Designing a nanobody against a BolA family protein

The target is a BolA family transcriptional regulator from Halobacteria, possibly a single domain of it. Its site combines a helical face, the edge of a neighbouring strand and adjoining loops.

Target sequence: MESQEVSERIESEMPDADVEVVEEDHEDERSDGAHFGVVVVSDGFEGMSRVDRHRAVYDALGEAMGGEIHAVEIRARTHDEAEG

Starting nanobody: EVQLQASGGGLVQPGGSLRLSCAASGITSDDYLMSWYRQAPGKQREVVATIYGEYMLDYQDSVEGRFTISRDMAKNTVYLQMNSLKPEDTAVYFCNAEVAGPPTKNYWGQGTQVTVSS

Backbone model:
């Protein structure tokens, strides 16, 4: 799975989010899955608990979690949180 | 009832390593976030690392690349592998479970002391 597809899945579920995705740590790269760093900035996270923010991103990635996506390092912030 | 049991703290020299463990029991939902927090003397408690499910992770900037959070789903235990430890990592470390609601509920383990001193 490519970084663009990861960002597109998140943006599809959270169309007002700014999403940045990078593929991480190629030293152990294998055909069985990929590691991504993901930053999601959305004011829709305002008032959401940390568990709810993580669930929202997890659900957006769907069945790819644990299959094509081996691990995700995620930061889910509002715009105010991202500037500070 | 939810119980979190943290262990693995100790005294270590700068550059050393420790591995913290947090065994969880009594959580009846799959929709929860496990985290390690730390609190240094005179400071507010801060989140250090977070895991949702088995594969979704988050790290505080100051520990990224040095600390690794992981989880054994069969044992319901979360680990924090702490490498390249620095004096500024000295704190009481707490494990936390944040269980989705309504309402969202937070559960805390007892603290385990980590001291990094030359």
């Amino acid at each position: 799975m490519e970084s663009q597809e990861v960002s597109e899945r998140i943006e599809s579920e959270m169309p007002d989010a700014d999403v940045e995705v990078v593929e991480e740590d190629h030293e152990d790269e294998r055909s069985d899955g990929a590691h991504f760093g993901v930053v999601v900035v959305s004011d829709g996270f305002e008032g959401m608990s940390r568990v709810d923010r993580h669930r929202a991103v997890y659900d957006a990635l769907g069945e790819a979690m644990g299959g094509e996506i081996h691990a995700v390092e995620i930061r889910a912030r509002t715009h105010d949180e991202a500037e500070g | 009832e939810v119980q979190l049991q943290a262990s693995g703290g100790g005294l270590v020299q700068p550059g050393g390593s420790l591995r913290l463990s947090c065994a969880a029991s009594g959580i009846t939902s799959d929709d929860y976030l496990m985290s390690w927090y730390r609190q240094a003397p005179g400071k507010q408690r801060e989140v250090v690392a977070t895991i949702y499910g088995e594969y979704m992770l988050d790290y505080q900037d100051s520990v990224e690349g040095r600390f690794t959070i992981s989880r054994d789903m069969a044992k319901n235990t979360v680990y924090l592998q702490m490498n390249s430890l620095k004096p500024e990592d000295t704190a009481v470390y707490f494990c936390n479970a944040e269980v989705a609601g309504p309402p969202t509920k937070n559960y805390w383990g007892q603290g385990t002391q980590v001291t990094v001193s030359s």

Structures and binding effects alike are evaluated by computer model, not measured. Numbering is sequential along each chain, not an antibody scheme. The helical face includes target Arg50 through Tyr58, and the strand runs from Ala71 to Arg75. Each round makes substitutions in the nanobody and is compared with the baseline, the best design so far.

1. What happens with lysine in place of Gly53 and histidine in place of Tyr55, both in CDR2? Result: Predicted affinity is higher, and this becomes the baseline. Lys53 reaches target Tyr58, where glycine had no steady contact. His55 keeps the backbone pairing with target Val72 and trades packing on Gly66 for a hydrogen bond to the His70 backbone. Either could supply the gain.

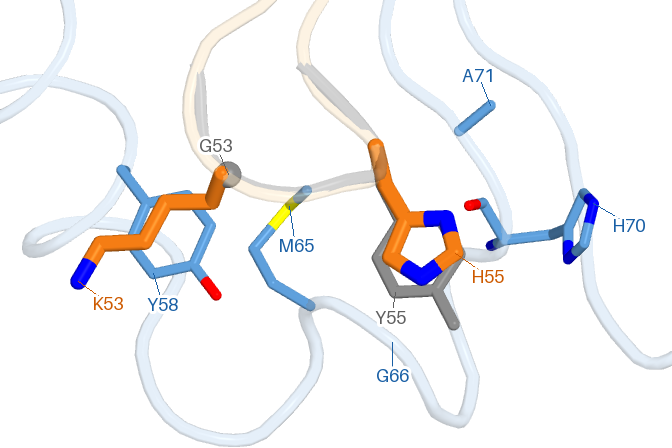
Lysine for Gly53 and histidine for Tyr55 near target Tyr58 and His70, with old side chains gray, new ones orange and target residues blue. These views use one predicted model apiece and draw its polar contacts as dashes; the text goes by what most predictions agree on, which may be fewer bonds.

2. How do tyrosine in place of Thr50 (CDR2) and glycine in place of Ala100 (CDR3) fare? Result: The pair scores below the baseline. Tyr50 reaches target His54 and the Ile74 backbone but gives up threonine's hydrogen bond to Arg50. Glycine loses the methyl group that rested on target Val51. Both losses may matter.

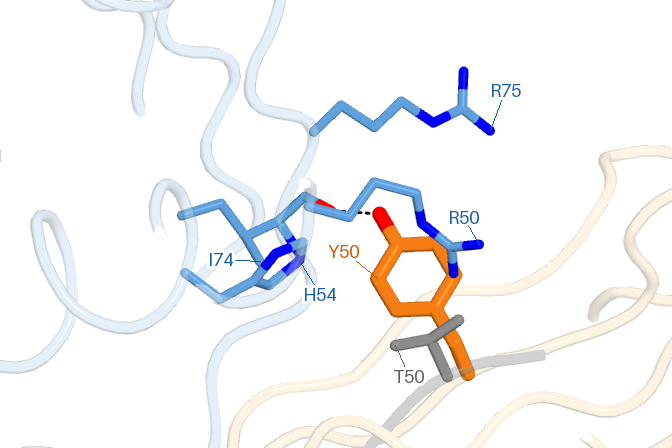
Tyrosine for Thr50, with target Arg50, His54 and Ile74.

3. What about glycine in place of Lys53, tyrosine in place of His55 and glutamine in place of Lys105? Result: The design is predicted to bind more weakly. The contact with target Tyr58 and the bond to the His70 backbone disappear. Binder position 105, in CDR3, has no steady contact either way, so undoing round 1 is the likely cause.

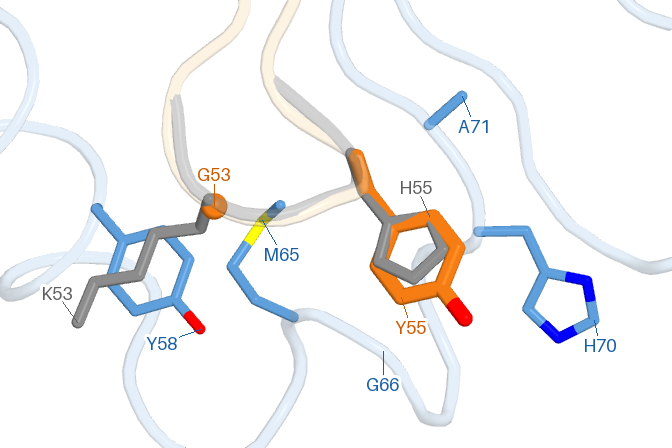
Glycine for Lys53 and tyrosine for His55, with target Tyr58 and His70.

4. What does glutamine in place of Asp31, in CDR1, do? Result: Predicted affinity is about the same, and Asp31 stays. A salt bridge to target Arg55 gives way to packing on that residue, suggesting the charge is dispensable.

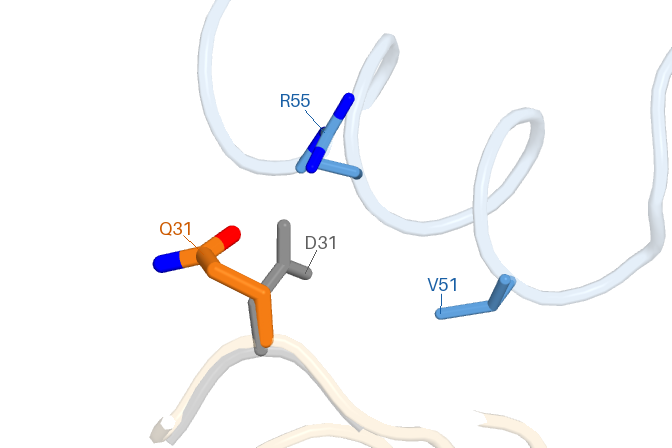
Glutamine for Asp31, with target Val51 and Arg55.

5. What follows from glutamine in place of Tyr52, arginine in place of His55 and glutamate in place of Asp58? Result: The design scores far below the baseline. Tyr52 lay against target Val51, His54, Arg55 and Tyr58, whereas glutamine only grazes the first three. The binder's new arginine keeps the backbone bonds, and Glu58 swaps a salt bridge with target Arg75 for one with Arg50. The lost ring is a plausible cause, though not isolated.

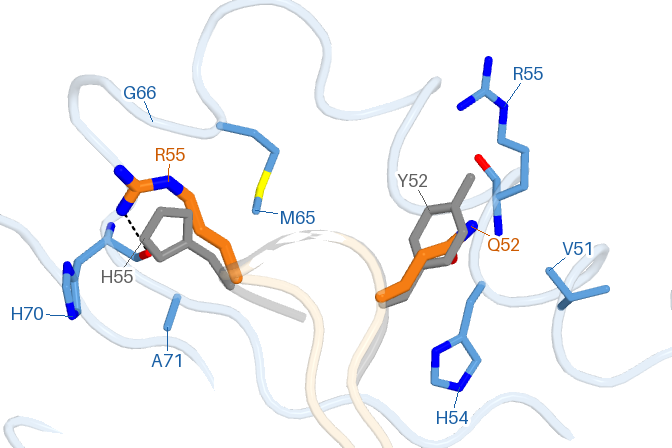
Glutamine for Tyr52 and arginine for His55, with target Val51, His54 and His70.

6. How about phenylalanine in place of Tyr32 and tryptophan in place of Tyr52? Result: Predicted affinity is lower. Binder position 32 remains marginal to target Val51, and tryptophan meets the same residues as Tyr52 did. The bigger ring may fit less well, but the contacts do not explain the drop.

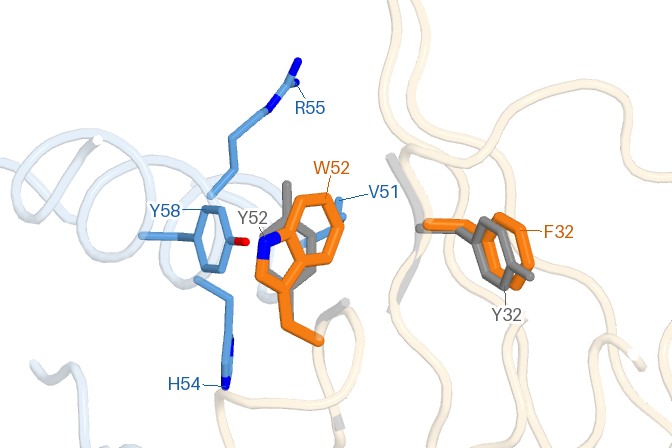
Phenylalanine for Tyr32 and tryptophan for Tyr52, with target Val51, His54, Arg55 and Tyr58.

7. What happens with glutamate in place of Tyr52? Result: The design is far less likely to bind, by the model, which cannot place it reliably. Although target Arg55 offers an opposite charge, glutamate presumably cannot replace a broad ring lying across the helix.

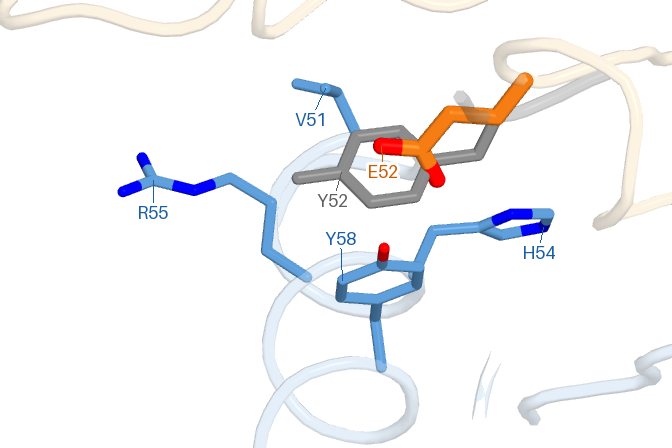
Glutamate for Tyr52, with target Val51, His54, Arg55 and Tyr58.

8. How do glycine in place of Leu33 (CDR1) and isoleucine in place of Thr104 (CDR3) compare? Result: They score level with the baseline and are not kept. Leucine's packing on target Arg50, Val51 and His54 largely vanishes, as does threonine's on Ser49, and binder Glu98 loses its bonds to the target backbone. New CDR2 contacts may compensate.

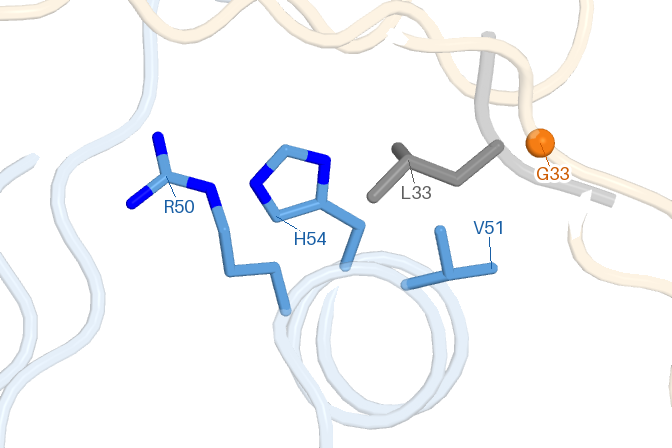
Glycine for Leu33, with target Arg50, Val51 and His54.

9. What does tyrosine in place of Lys53 do? Result: Predicted affinity hardly moves, so lysine stays. Both side chains lie against target Tyr58, which suggests that reach matters here more than charge.

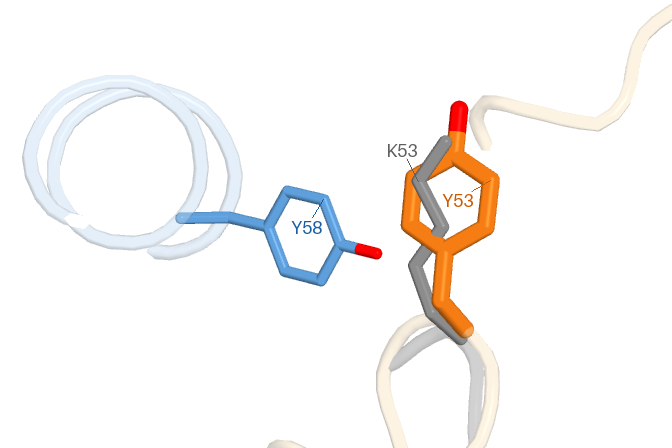
Tyrosine for Lys53, with target Tyr58.

10. What about isoleucine in place of both Leu33 and Thr50, with glutamine in place of Tyr52? Result: The combination is computed to be highly unfavorable, and no dependable binding arrangement emerges. It removes the hydroxyl that bonded to target Arg50 and the ring that covered the helix. Round 7 suggests that losing Tyr52 could be enough.

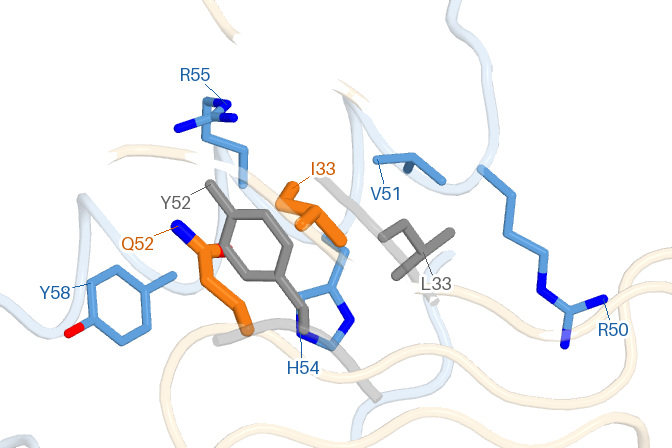
Isoleucine for Leu33 and glutamine for Tyr52, with target Arg50, Val51, His54 and Tyr58.

11. What comes of tyrosine in place of Met56 and isoleucine in place of Ala100? Result: Predicted affinity is much lower, and the complex is too uncertain to read. Met56 sat among target His54, Val57, Tyr58 and Ile74, and Ala100 against Val51. A hydroxyl in that largely nonpolar pocket, or crowding at Val51, could be responsible.

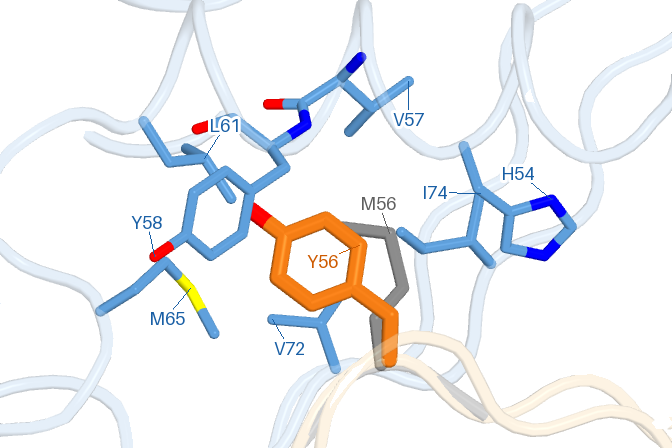
Tyrosine for Met56, with target His54, Val57, Tyr58 and Ile74.

12. How do tyrosine in place of Leu33, tryptophan in place of Leu57 and valine in place of Tyr59 fare? Result: The design is predicted to bind more weakly. Tyr33 reaches target Arg55 and Trp57 adds packing along the strand, but Val59 loses the hold on target Glu73 and Arg75. Binder Ser35 and Tyr37 also lose their hydrogen bonds to target Arg50. These losses may outweigh the added packing.

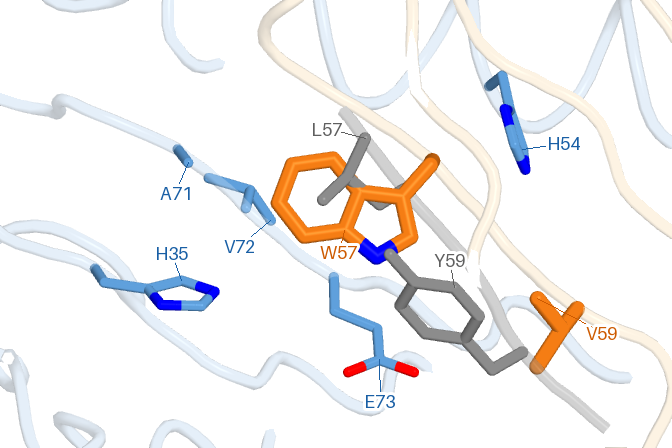
Tryptophan for Leu57 and valine for Tyr59, with target Ala71, Val72 and Glu73.

13. What about tyrosine in place of His55, phenylalanine in place of Met56 and methionine in place of Leu57? Result: The design is predicted to bind more tightly and becomes the baseline. Phe56 keeps methionine's partners and adds target Met65 and Val72. Tyr55 gives up the bond to the target His70 backbone but lies against His70 and Ala71, while Met57 preserves the backbone pairing with Val72 and Ile74. A better-filled pocket is a reasonable explanation, though no substitution is tested alone.

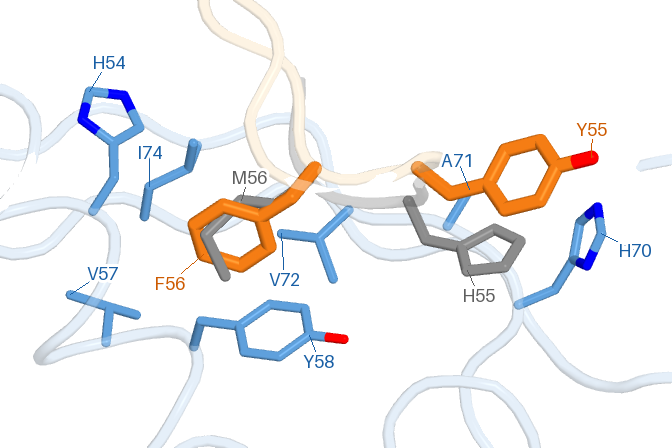
Tyrosine for His55 and phenylalanine for Met56, with target Val57, Tyr58, His70 and Ile74.

14. What does valine in place of Tyr55 do? Result: It scores below the baseline. Valine retains the contacts with target His70, Ala71 and Val72, while binder Val47 loses touch with target Arg50. A ring may cover the site more fully, but the contacts leave the cause unclear.

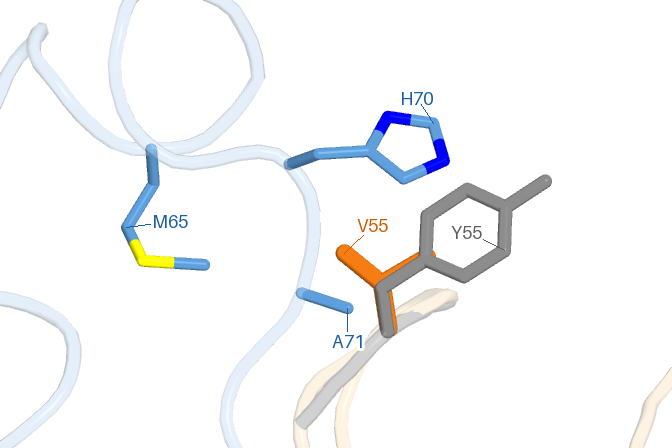
Valine for Tyr55, with target Met65, His70 and Ala71.

15. What happens with aspartate in place of Ser35, asparagine in place of Lys53 and valine in place of Glu98? Result: The design is much less likely to bind, by the model, and its placement is uncertain. Ser35 bonded to target Arg50, and Lys53 touched Tyr58. Glu98, in CDR3, bonded to the backbone of target Arg50 and Val51, which valine's side chain cannot do. The individual effects cannot be separated.

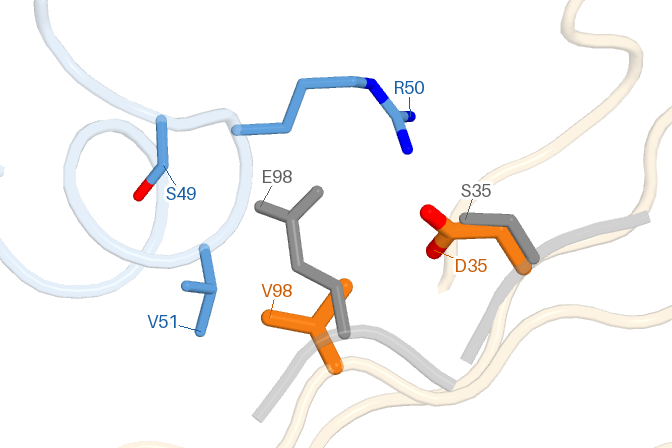
Aspartate for Ser35 and valine for Glu98, overlaid on the baseline's pose, with target Ser49, Arg50 and Val51.

16. How does valine in place of Ala100 compare? Result: Predicted affinity is lower. Valine still touches target Val51 and adds Arg55, so lost contact is not the explanation. Its branched side chain may crowd the helix, as isoleucine may have in round 11.

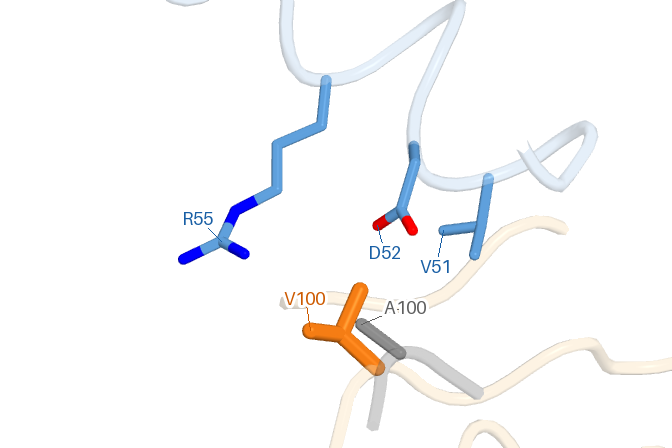
Valine for Ala100, with target Val51, Asp52 and Arg55.

17. What about tryptophan in place of Ser35, in CDR1? Result: The substitution is computed to be strongly unfavorable. The ring presses on target Arg50 where serine made a hydrogen bond, and binder Thr50 loses its own bond to that arginine. The bulk probably disrupts the polar cradle around it.

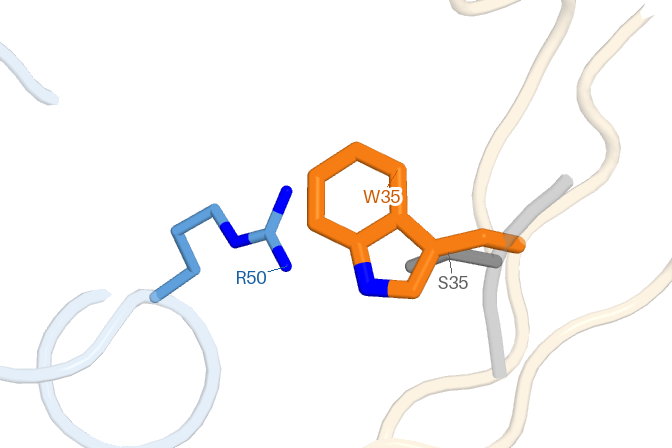
Tryptophan for Ser35, with target Arg50.

18. What does glutamate in place of Asp58 do? Result: Predicted affinity is higher, giving a new baseline. The longer side chain gives up salt bridges to target Arg75 and Arg77, keeps packing on Ile74 and gains a hydrogen bond to His54. That bond may be worth more than the charge pairs. The companion substitutions probably masked this benefit in round 5.

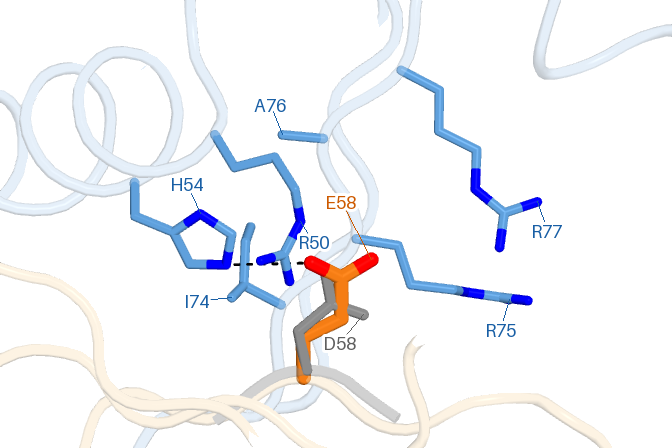
Glutamate for Asp58, with target His54, Ile74, Arg75 and Arg77.

19. How does glutamate in place of Ser35 fare? Result: The design scores about level with the baseline, and serine stays. Packing and a salt bridge replace the hydrogen bond to target Arg50. The cost of burying a charge may offset the attraction.

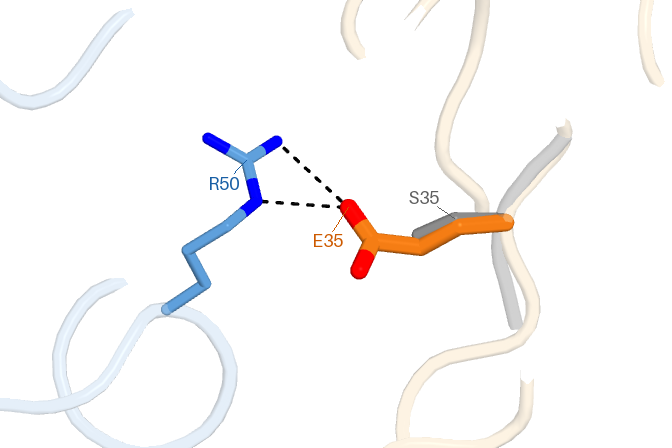
Glutamate for Ser35, with target Arg50.

The best design overall comes from round 18 and is predicted to bind far more tightly than the start, with a confidently modelled interface. It carries Lys53, Phe56, Met57 and Glu58, all in CDR2, with position 55 back at tyrosine.

Final nanobody: EVQLQASGGGLVQPGGSLRLSCAASGITSDDYLMSWYRQAPGKQREVVATIYKEYFMEYQDSVEGRFTISRDMAKNTVYLQMNSLKPEDTAVYFCNAEVAGPPTKNYWGQGTQVTVSS

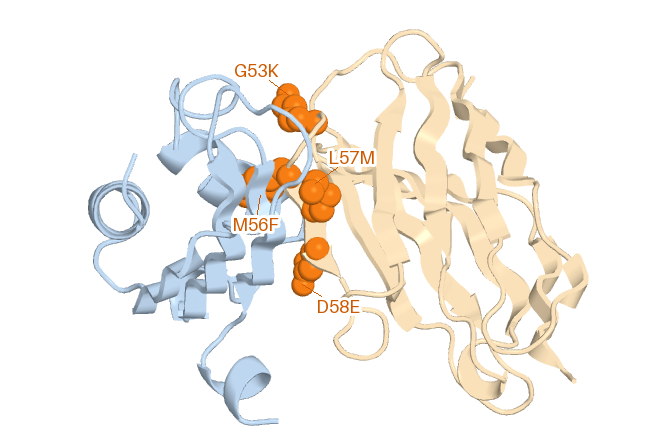
The whole final complex, with the target pale blue, the binder pale orange and side chains that differ from the start as orange spheres.

Against this target, the predictions favor a CDR2 that pairs its backbone with target Val72 and Ile74 while covering the helix. On the binder, they favor tyrosine at 52, phenylalanine in the pocket at 56, a ring at 55, a side chain at 53 long enough to reach target Tyr58, and glutamate at 58 bonding to target His54. Target Arg50 is best kept among polar partners, here binder Ser35, Tyr37 and Thr50, with Glu98 at its backbone and a small alanine at 100 beside target Val51. The predictions argue against replacing binder Tyr52, putting a bulky ring at 35 or a branched side chain at 100, and assuming that another salt bridge or more contact will help.